# Substitutions in a nanobody against a Daphnia caspase domain protein

The target is a caspase family p20 domain-containing protein from Daphnia: MNFEKFNGNIVGQRIGSEKDVIHLDQLLQQLGYKVIIKSDLTWMEMNDELESFTKSEDHIVADSVIVAVMSHGKSGTHDEGTLIYTKDCKFFSSEDLLRRFNNLNCPLLKGKPKIFFFQFCRGDNIDIGHRVSPIIFQSGRTVTDGNPVPTSPTEIERSYGDMLITYSTLPGYVSYREESEGTWFIKALSLTFMRDAHECHVDRLLQIVDEQIRHWTGTKNGKQTLEIIKRGFNRKFYFNPGLWK

The starting nanobody, numbered sequentially along its chain: EVQLVESGGGLVQAGDSLRLSCTASGRLSRRDGIAWFRQAPGKEREFVSVIIPIILFTDYADSVRGRFSISADSAKNTVYLQMNSLKPEDTAVYYCAVLRPENYLEFYNPNKYDHWGQGTQVTVSS

Here is the predicted structure of the unmutated complex.
Amino acid sequence: MNFEKFNGNIVGQRIGSEKDVIHLDQLLQQLGYKVIIKSDLTWMEMNDELESFTKSEDHIVADSVIVAVMSHGKSGTHDEGTLIYTKDCKFFSSEDLLRRFNNLNCPLLKGKPKIFFFQFCRGDNIDIGHRVSPIIFQSGRTVTDGNPVPTSPTEIERSYGDMLITYSTLPGYVSYREESEGTWFIKALSLTFMRDAHECHVDRLLQIVDEQIRHWTGTKNGKQTLEIIKRGFNRKFYFNPGLWK
Amino acid sequence: EVQLVESGGGLVQAGDSLRLSCTASGRLSRRDGIAWFRQAPGKEREFVSVIIPIILFTDYADSVRGRFSISADSAKNTVYLQMNSLKPEDTAVYYCAVLRPENYLEFYNPNKYDHWGQGTQVTVSS
């Protein structure tokens, strides 16, 4: 889902976002995905598309899903996550989107990798960095009092599992977009995955993407850092890119 | 072995346009890109533009951004560099080179390229 044009001039047009759509579409096709592109949805249209997608019987035969959302965003409450602007300048919560893909609400994807790429701002802060100070290191001792819990006789599944969530920036911070080239996140992701997806699991790919972005500096000496969140995503996942070379 | 041939150079006046072509003979991998570099007299080769056709990726040096445009015609194994609003500072020999996937994130670095064309002269008079 990509949001470029917004009603009523409340937020600016995301010029260059079509580059992100092109790059991501081509990348995902090369990784063997059936790609569905939705652009400039209203809140209701986004709600309906997510409802339809999460109930799609196509998931019965799918090995995994990728959901990318590219828009303006702002800070929400802790329970809301980040607020995603829709075309009609209403807000879709990133946490509400993720909840729709949990094991309760999307049983057809239970046990299958669910990968999320979120390209939007999460506030107005610019990370201007810090000078490196000498680190006075003190080691602490950590102990655990965990008792192993025996397996129950009934199979019970947790609400969240097999989710890998990547935000293009940290909570409260901006995410950079270039009008001619698209966003930093999608650019670095596309180049890194096209280079290395045939030999690296997705966790490693995303580490490399973040390391590349670490070297870039935006307006006002701004920096950008990915936030990578796992919700029960415990196994190494490799894309099967097929026709590499 | 890949052979690259540049064409379309010449003498023009400031404000004019030119289109350079880079034609590949031999085999390029589907994931290979093509970059343009230029070298003015007494200077090192500098990055101009890059294309990775399989993902439609393009990028430009800041000095040419908004004036130059790169494109590919896969049917002709040819990459084009459209150069608009030319300035005397654009005077150089223009080279195309093969971008291998292992060097995608260093596409701006001429030392990461091992297959170059022979170059085409572009001269922009004031």

All structures and outcomes here are computed predictions, not measurements.

## I54->M/D59->Y

In the binder's CDR2, I54 rests against target Q30 and M194, while D59 forms a salt bridge with target K187 and lies close to the like-charged E181. With both replaced, the modelled complex seems much more loosely bound.

No reliable binding arrangement emerges. Both new side chains are longer and the salt bridge is no longer possible, so either substitution could be responsible. The starting design remains the current lead.

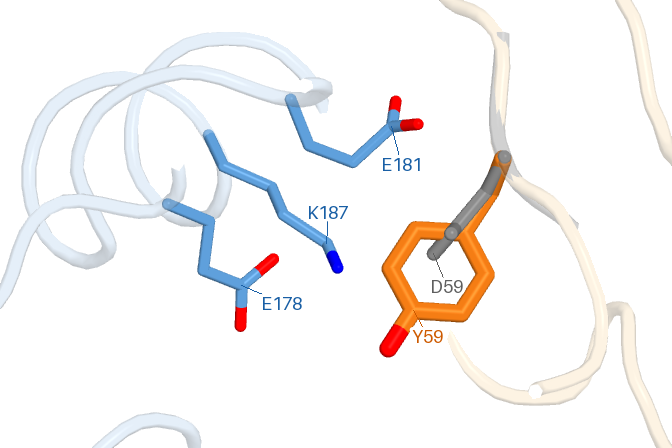
D59->Y overlaid on the lead's pose near target E178, E181 and K187, with the old side chain gray, the new one orange and target residues blue. In every panel, a dashed line is a polar contact in that particular model; the text goes by what most predictions agree on, which may be fewer bonds.

## L105->F/D114->K

Both positions lie in the binder's CDR3. L105 touches target L191 and Q212, and D114 has no consistent partner. Were the binder to take on this pair, the predicted result would be an improvement in binding.

F105 keeps the leucine's contacts and adds target A188, R195 and W216, suggesting that the ring fills space leucine left empty. K114 makes no lasting contact, though the charge reversal could matter indirectly. This mutant becomes the current lead.

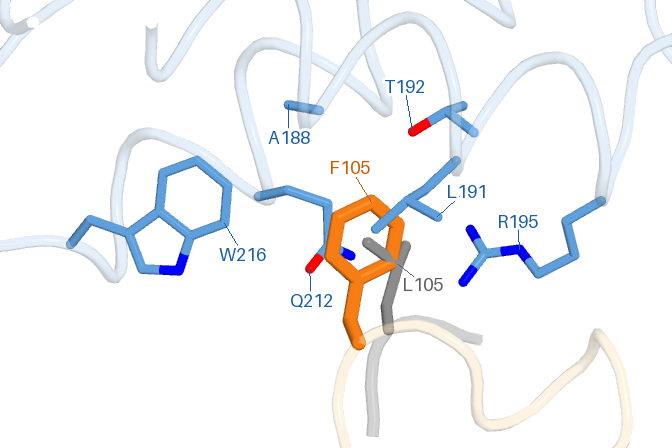
L105->F among target A188, L191, T192, R195, Q212 and W216.

## I55->L/F107->Y

The binder's I55, in CDR2, sits against target Q26, L27, S190 and M194. F107, in CDR3, has no regular contact with the target. For the binder carrying both substitutions, the predicted association is strongly disfavored relative to the current lead.

The mutant has no trustworthy placement. Moving a methyl branch and adding a hydroxyl are modest changes, and the contacts do not explain so large an effect. Neither is kept.

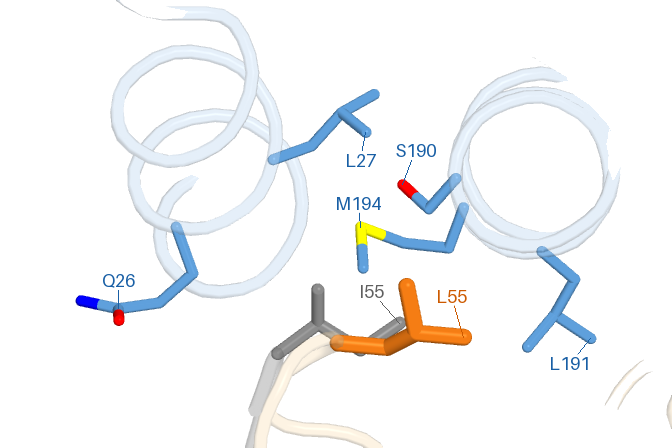
I55->L overlaid on the lead's pose, with target Q26, L27, S190, L191 and M194.

## F57->R/F105->L

The binder's F57, in CDR2, lies against target H23, K187 and L191, and F105 occupies the patch between L191 and W216. In the prediction, this pair probably leaves the binder holding the target far less tightly.

The model cannot settle on a complex. Two rings disappear together, and arginine would bring a positive charge near K187. Either could be costly, and the lead stays as it is.

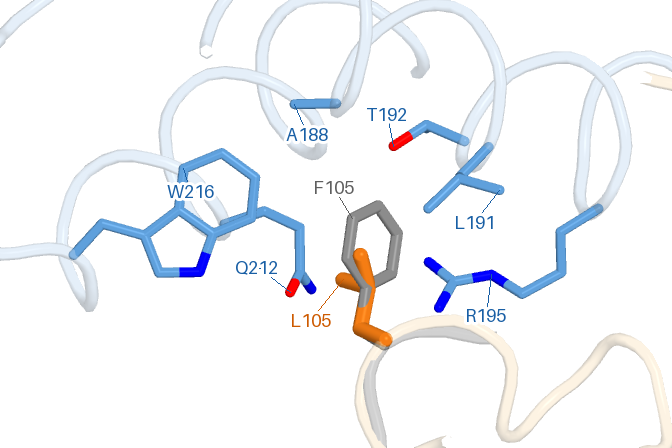
F105->L overlaid on the lead's pose, with target A188, L191, T192, R195, Q212 and W216.

## D59->S/F107->Y

The binder's D59 still sits between an attractive K187 and a repulsive E181 on the target, and F107 still lacks a steady partner. With these substitutions, the modelled complex seems more tightly bound.

S59 hydrogen-bonds to E181 and Y107 to K187, while binder T58 loses a hydrogen bond to target K19. Neutral hydroxyls plausibly suit this mixed-charge patch, engaging both residues without repelling either. The credit cannot be divided, and both enter the current lead.

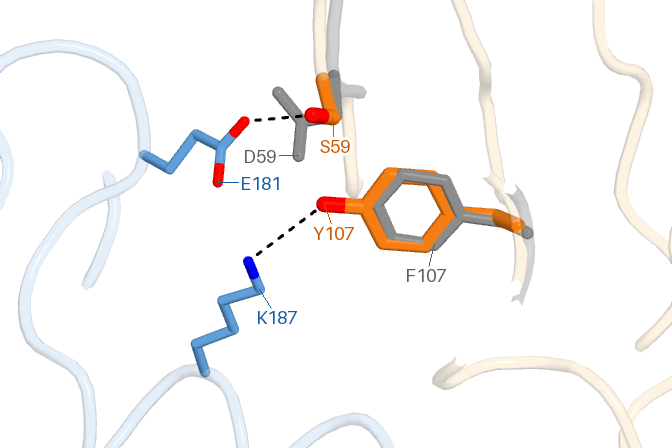
D59->S and F107->Y beside target E181 and K187.

## I54->N/S59->T

The binder's I54 contacts target Q30 and M194, and S59 has its hydrogen bond to E181. Were the binder to take on this pair, the expected result would be a large loss of binding.

No dependable pose is found. Asparagine puts a polar amide where a hydrocarbon met methionine, and threonine keeps the hydroxyl but adds a methyl. The first looks more disruptive, although this mutant cannot separate them. The lead is unchanged.

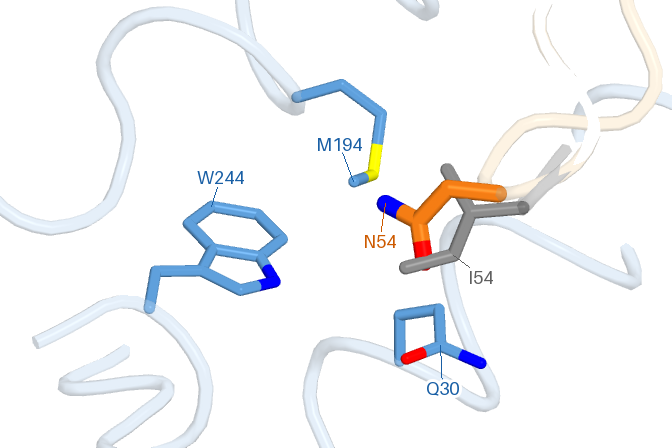
I54->N overlaid on the lead's pose, with target Q30, M194 and W244.

## I55->L

This time the binder's I55, which touches target Q26, L27, S190 and M194, changes alone. For the binder carrying leucine here, the predicted association is favored over the current lead.

L55 gives up Q26 and picks up L191. Branching farther from the backbone may help it nestle among the hydrophobic side chains of these helices. The same substitution fared badly when paired with F107->Y while D59 was present, so its effect appears to depend on context. It joins the current lead.

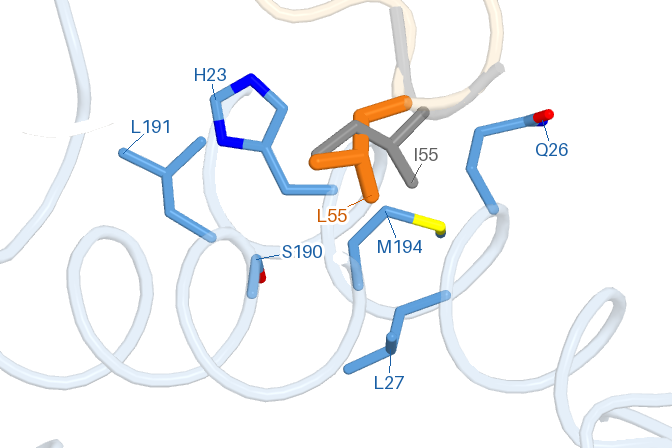
I55->L among target H23, Q26, L27, S190, L191 and M194.

## I54->Y/L55->Y

These neighboring binder residues both touch target M194, with I54 also meeting Q30 and L55 reaching L27, S190 and L191. Two tyrosines here probably leave the binder much less tightly attached, according to the prediction.

The mutant finds no convincing fit. Adjacent bulky rings may be too much for a surface that accommodates compact aliphatic side chains, though one alone could be the problem. Neither is carried forward.

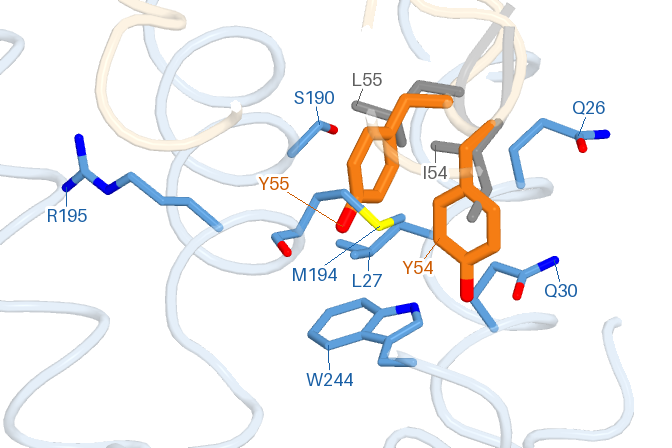
I54->Y and L55->Y overlaid on the lead's pose, with target Q26, L27, Q30, S190, M194, R195 and W244.

## F57->E/F105->N

The binder's F57 covers target H23, K187 and L191. F105 now touches A188, L191, T192, R195, Q212 and W216. With both rings exchanged for polar groups, the computed complex seems far more loosely bound.

Its geometry is too uncertain to read contacts from. Glutamate could in principle pair with K187, but that would probably not repay stripping hydrophobic cover from L191 at two positions. The lead keeps both phenylalanines.

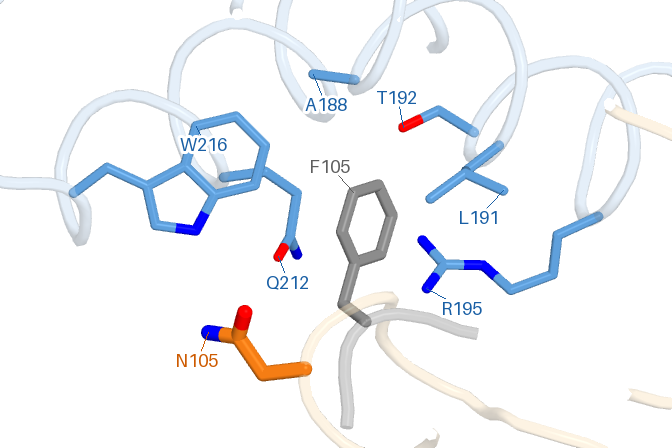
F105->N overlaid on the lead's pose, with target A188, L191, T192, R195, Q212 and W216.

## F57->M

Here the binder's F57 alone changes, trading the ring against target H23, K187 and L191 for a flexible nonpolar chain. Were the binder to take on methionine, the predicted result would be a steep loss of binding.

The pose moves, and M57 touches target W43 instead. Binder R31, F105 and Y107 lose contacts with target W244, T192 and E181, respectively. Hydrophobicity alone seems insufficient, and the flat ring may help fix the binder's orientation. F57 stays.

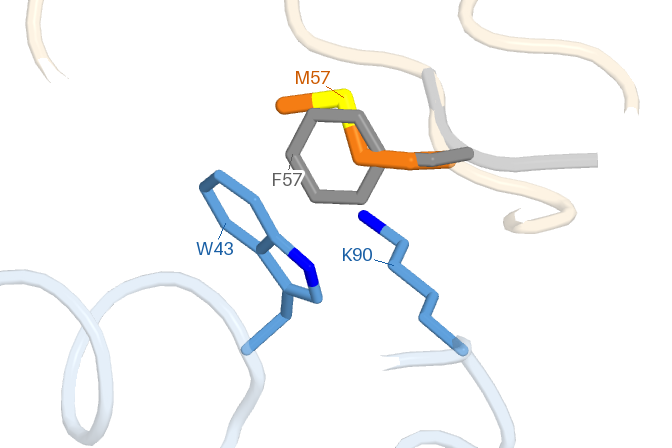
F57->M near target W43 and K90, with the previous binder overlaid on the mutant's pose.

## P101->L

The binder's P101, in CDR3, leans on target R195. For the binder carrying leucine here, the computed association is heavily disfavored relative to the current lead.

No credible complex forms in the model. Proline restricts the backbone, so it may shape the loop that presents Y104 and F105. Leucine could also simply crowd R195. The lead retains proline.

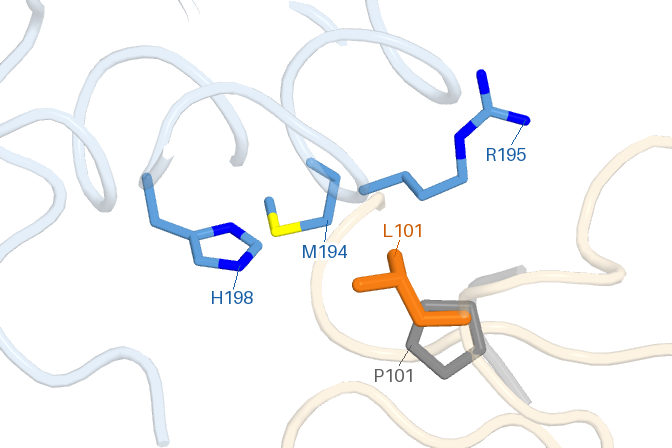
P101->L overlaid on the lead's pose, with target M194, R195 and H198.

## R31->N

In the binder's CDR1, R31 hydrogen-bonds to the backbone of target M194 and R195 and lies against M194 and W244. Asparagine here probably leaves the binder gripping the target far less tightly in the model.

The binder's position becomes unreliable. Asparagine can donate hydrogen bonds, but it is likely too short to reach those backbone carbonyls, and it offers W244 much less surface. R31 is kept.

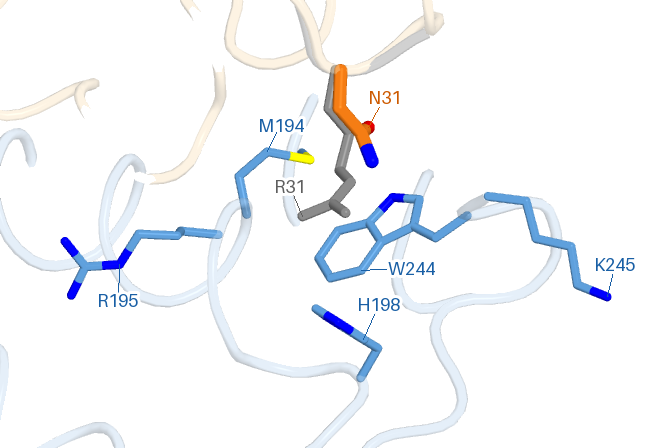
R31->N overlaid on the lead's pose, with target M194, R195, H198, W244 and K245.

## R31->K/I52->Q

The binder's R31 has the same backbone and W244 contacts, while I52, in CDR2, only grazes target L191. With this pair, the predicted complex seems much more loosely bound.

There is no well-defined pose to inspect. Lysine preserves the charge but lacks arginine's flat group of hydrogen-bond donors, which may matter here. Glutamine could equally disturb CDR2, so lysine is not judged in isolation. The lead does not change.

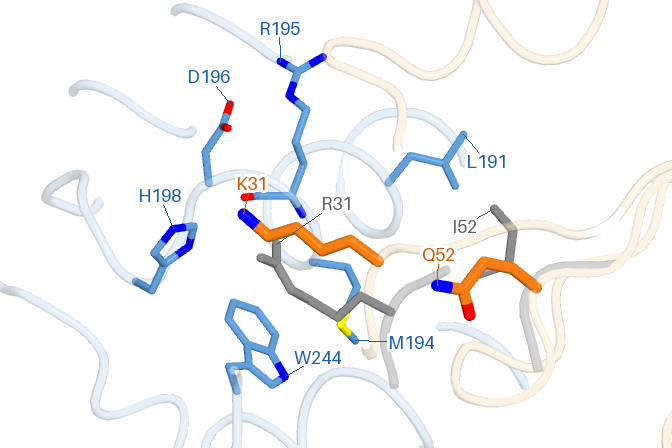
R31->K and I52->Q overlaid on the lead's pose, with target L191, M194, R195, D196, H198 and W244.

## S59->D/F105->L

Both substitutions restore starting residues. The binder's S59 hydrogen-bonds to target E181, and F105 spans the patch from A188 to W216. Were the binder to revert at both, the expected result would be a major loss of binding.

L105 reaches only L191 and Q212, and D59 again places a negative charge beside E181. Binder Y107 loses its hydrogen bond to E181 and gains packing with K187, while framework R65 forms a salt bridge with E181. Reduced packing and renewed repulsion plausibly outweigh those additions. Neither reversion is kept.

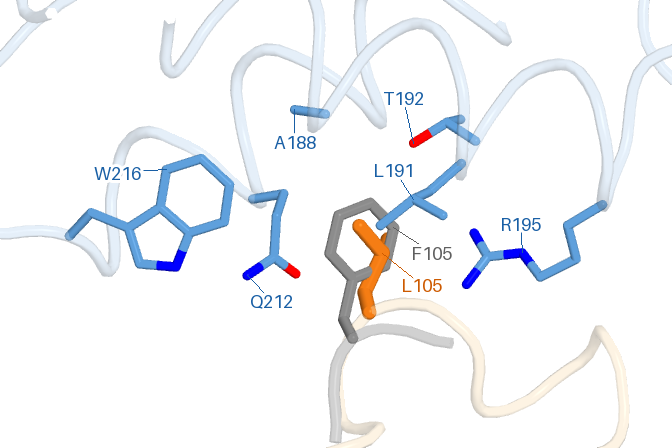
F105->L among target A188, L191, T192, R195, Q212 and W216.

## I54->N

The binder's I54, against target Q30 and M194, now changes with S59 left intact. For this mutant, the predicted association is strongly disfavored relative to the current lead.

Once more the model gives no secure placement. Asparagine alone is enough for the loss, probably because it removes nonpolar contact with M194, so the earlier pairing says little about S59->T. Isoleucine remains.

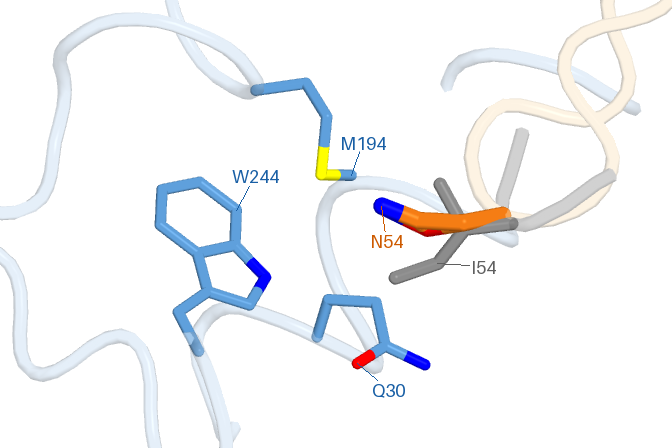
The single substitution I54->N overlaid on the lead's pose, with target Q30, M194 and W244.

## Y107->E

In the current lead, the binder's Y107 hydrogen-bonds to both E181 and K187 on the target. Glutamate here probably leaves the binder holding on about as tightly, by the model's estimate.

E107 makes no persistent contact. Elsewhere, binder L55 gains target Q26 and F105 loses T192. The tyrosine's hydrogen bonds appear dispensable, perhaps because water can satisfy these charged partners equally well. With no clear gain, the lead keeps Y107.

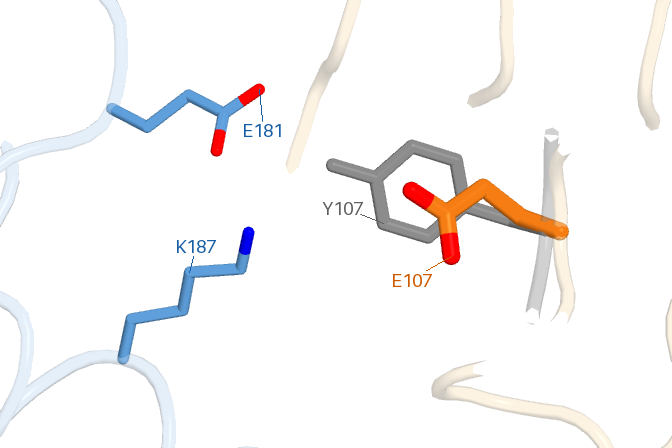
Y107->E beside target E181 and K187.

## What this target wants from a binder

The best design carries I55->L/D59->S/L105->F/F107->Y/D114->K. Its modelled interface is confident, and it is predicted to bind far better than the start.

Its sequence: EVQLVESGGGLVQAGDSLRLSCTASGRLSRRDGIAWFRQAPGKEREFVSVIIPILLFTSYADSVRGRFSISADSAKNTVYLQMNSLKPEDTAVYYCAVLRPENYFEYYNPNKYKHWGQGTQVTVSS

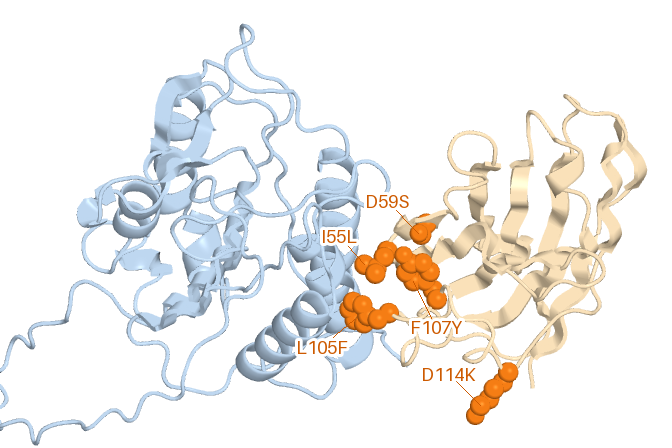
The whole final complex, with the target pale blue, the binder pale orange and side chains that differ from the start as orange spheres.

The predictions favor hydrophobic cover over the target helix bearing L191 and M194. On the binder, that means isoleucine at 54, leucine at 55 in the final context, and phenylalanine at 57. Phenylalanine at 105 extends the cover toward W216, though it never changed alone. Y104 also lies on this helix but was not varied.

Around that core, the predictions favor binder R31 for reaching the target backbone at M194 and R195, and P101 beside R195. Near target E181, the better designs have a small, neutral serine at binder position 59. Position 107 tolerates tyrosine or glutamate, and the contribution of K114 is unresolved.

The changes to avoid, as predicted, are asparagine at 31 or 54, methionine at 57 and leucine at 101. On the weaker evidence of paired substitutions, the same goes for bulky rings at 54 and 55, charges at 57, smaller side chains at 105 and a return to aspartate at 59.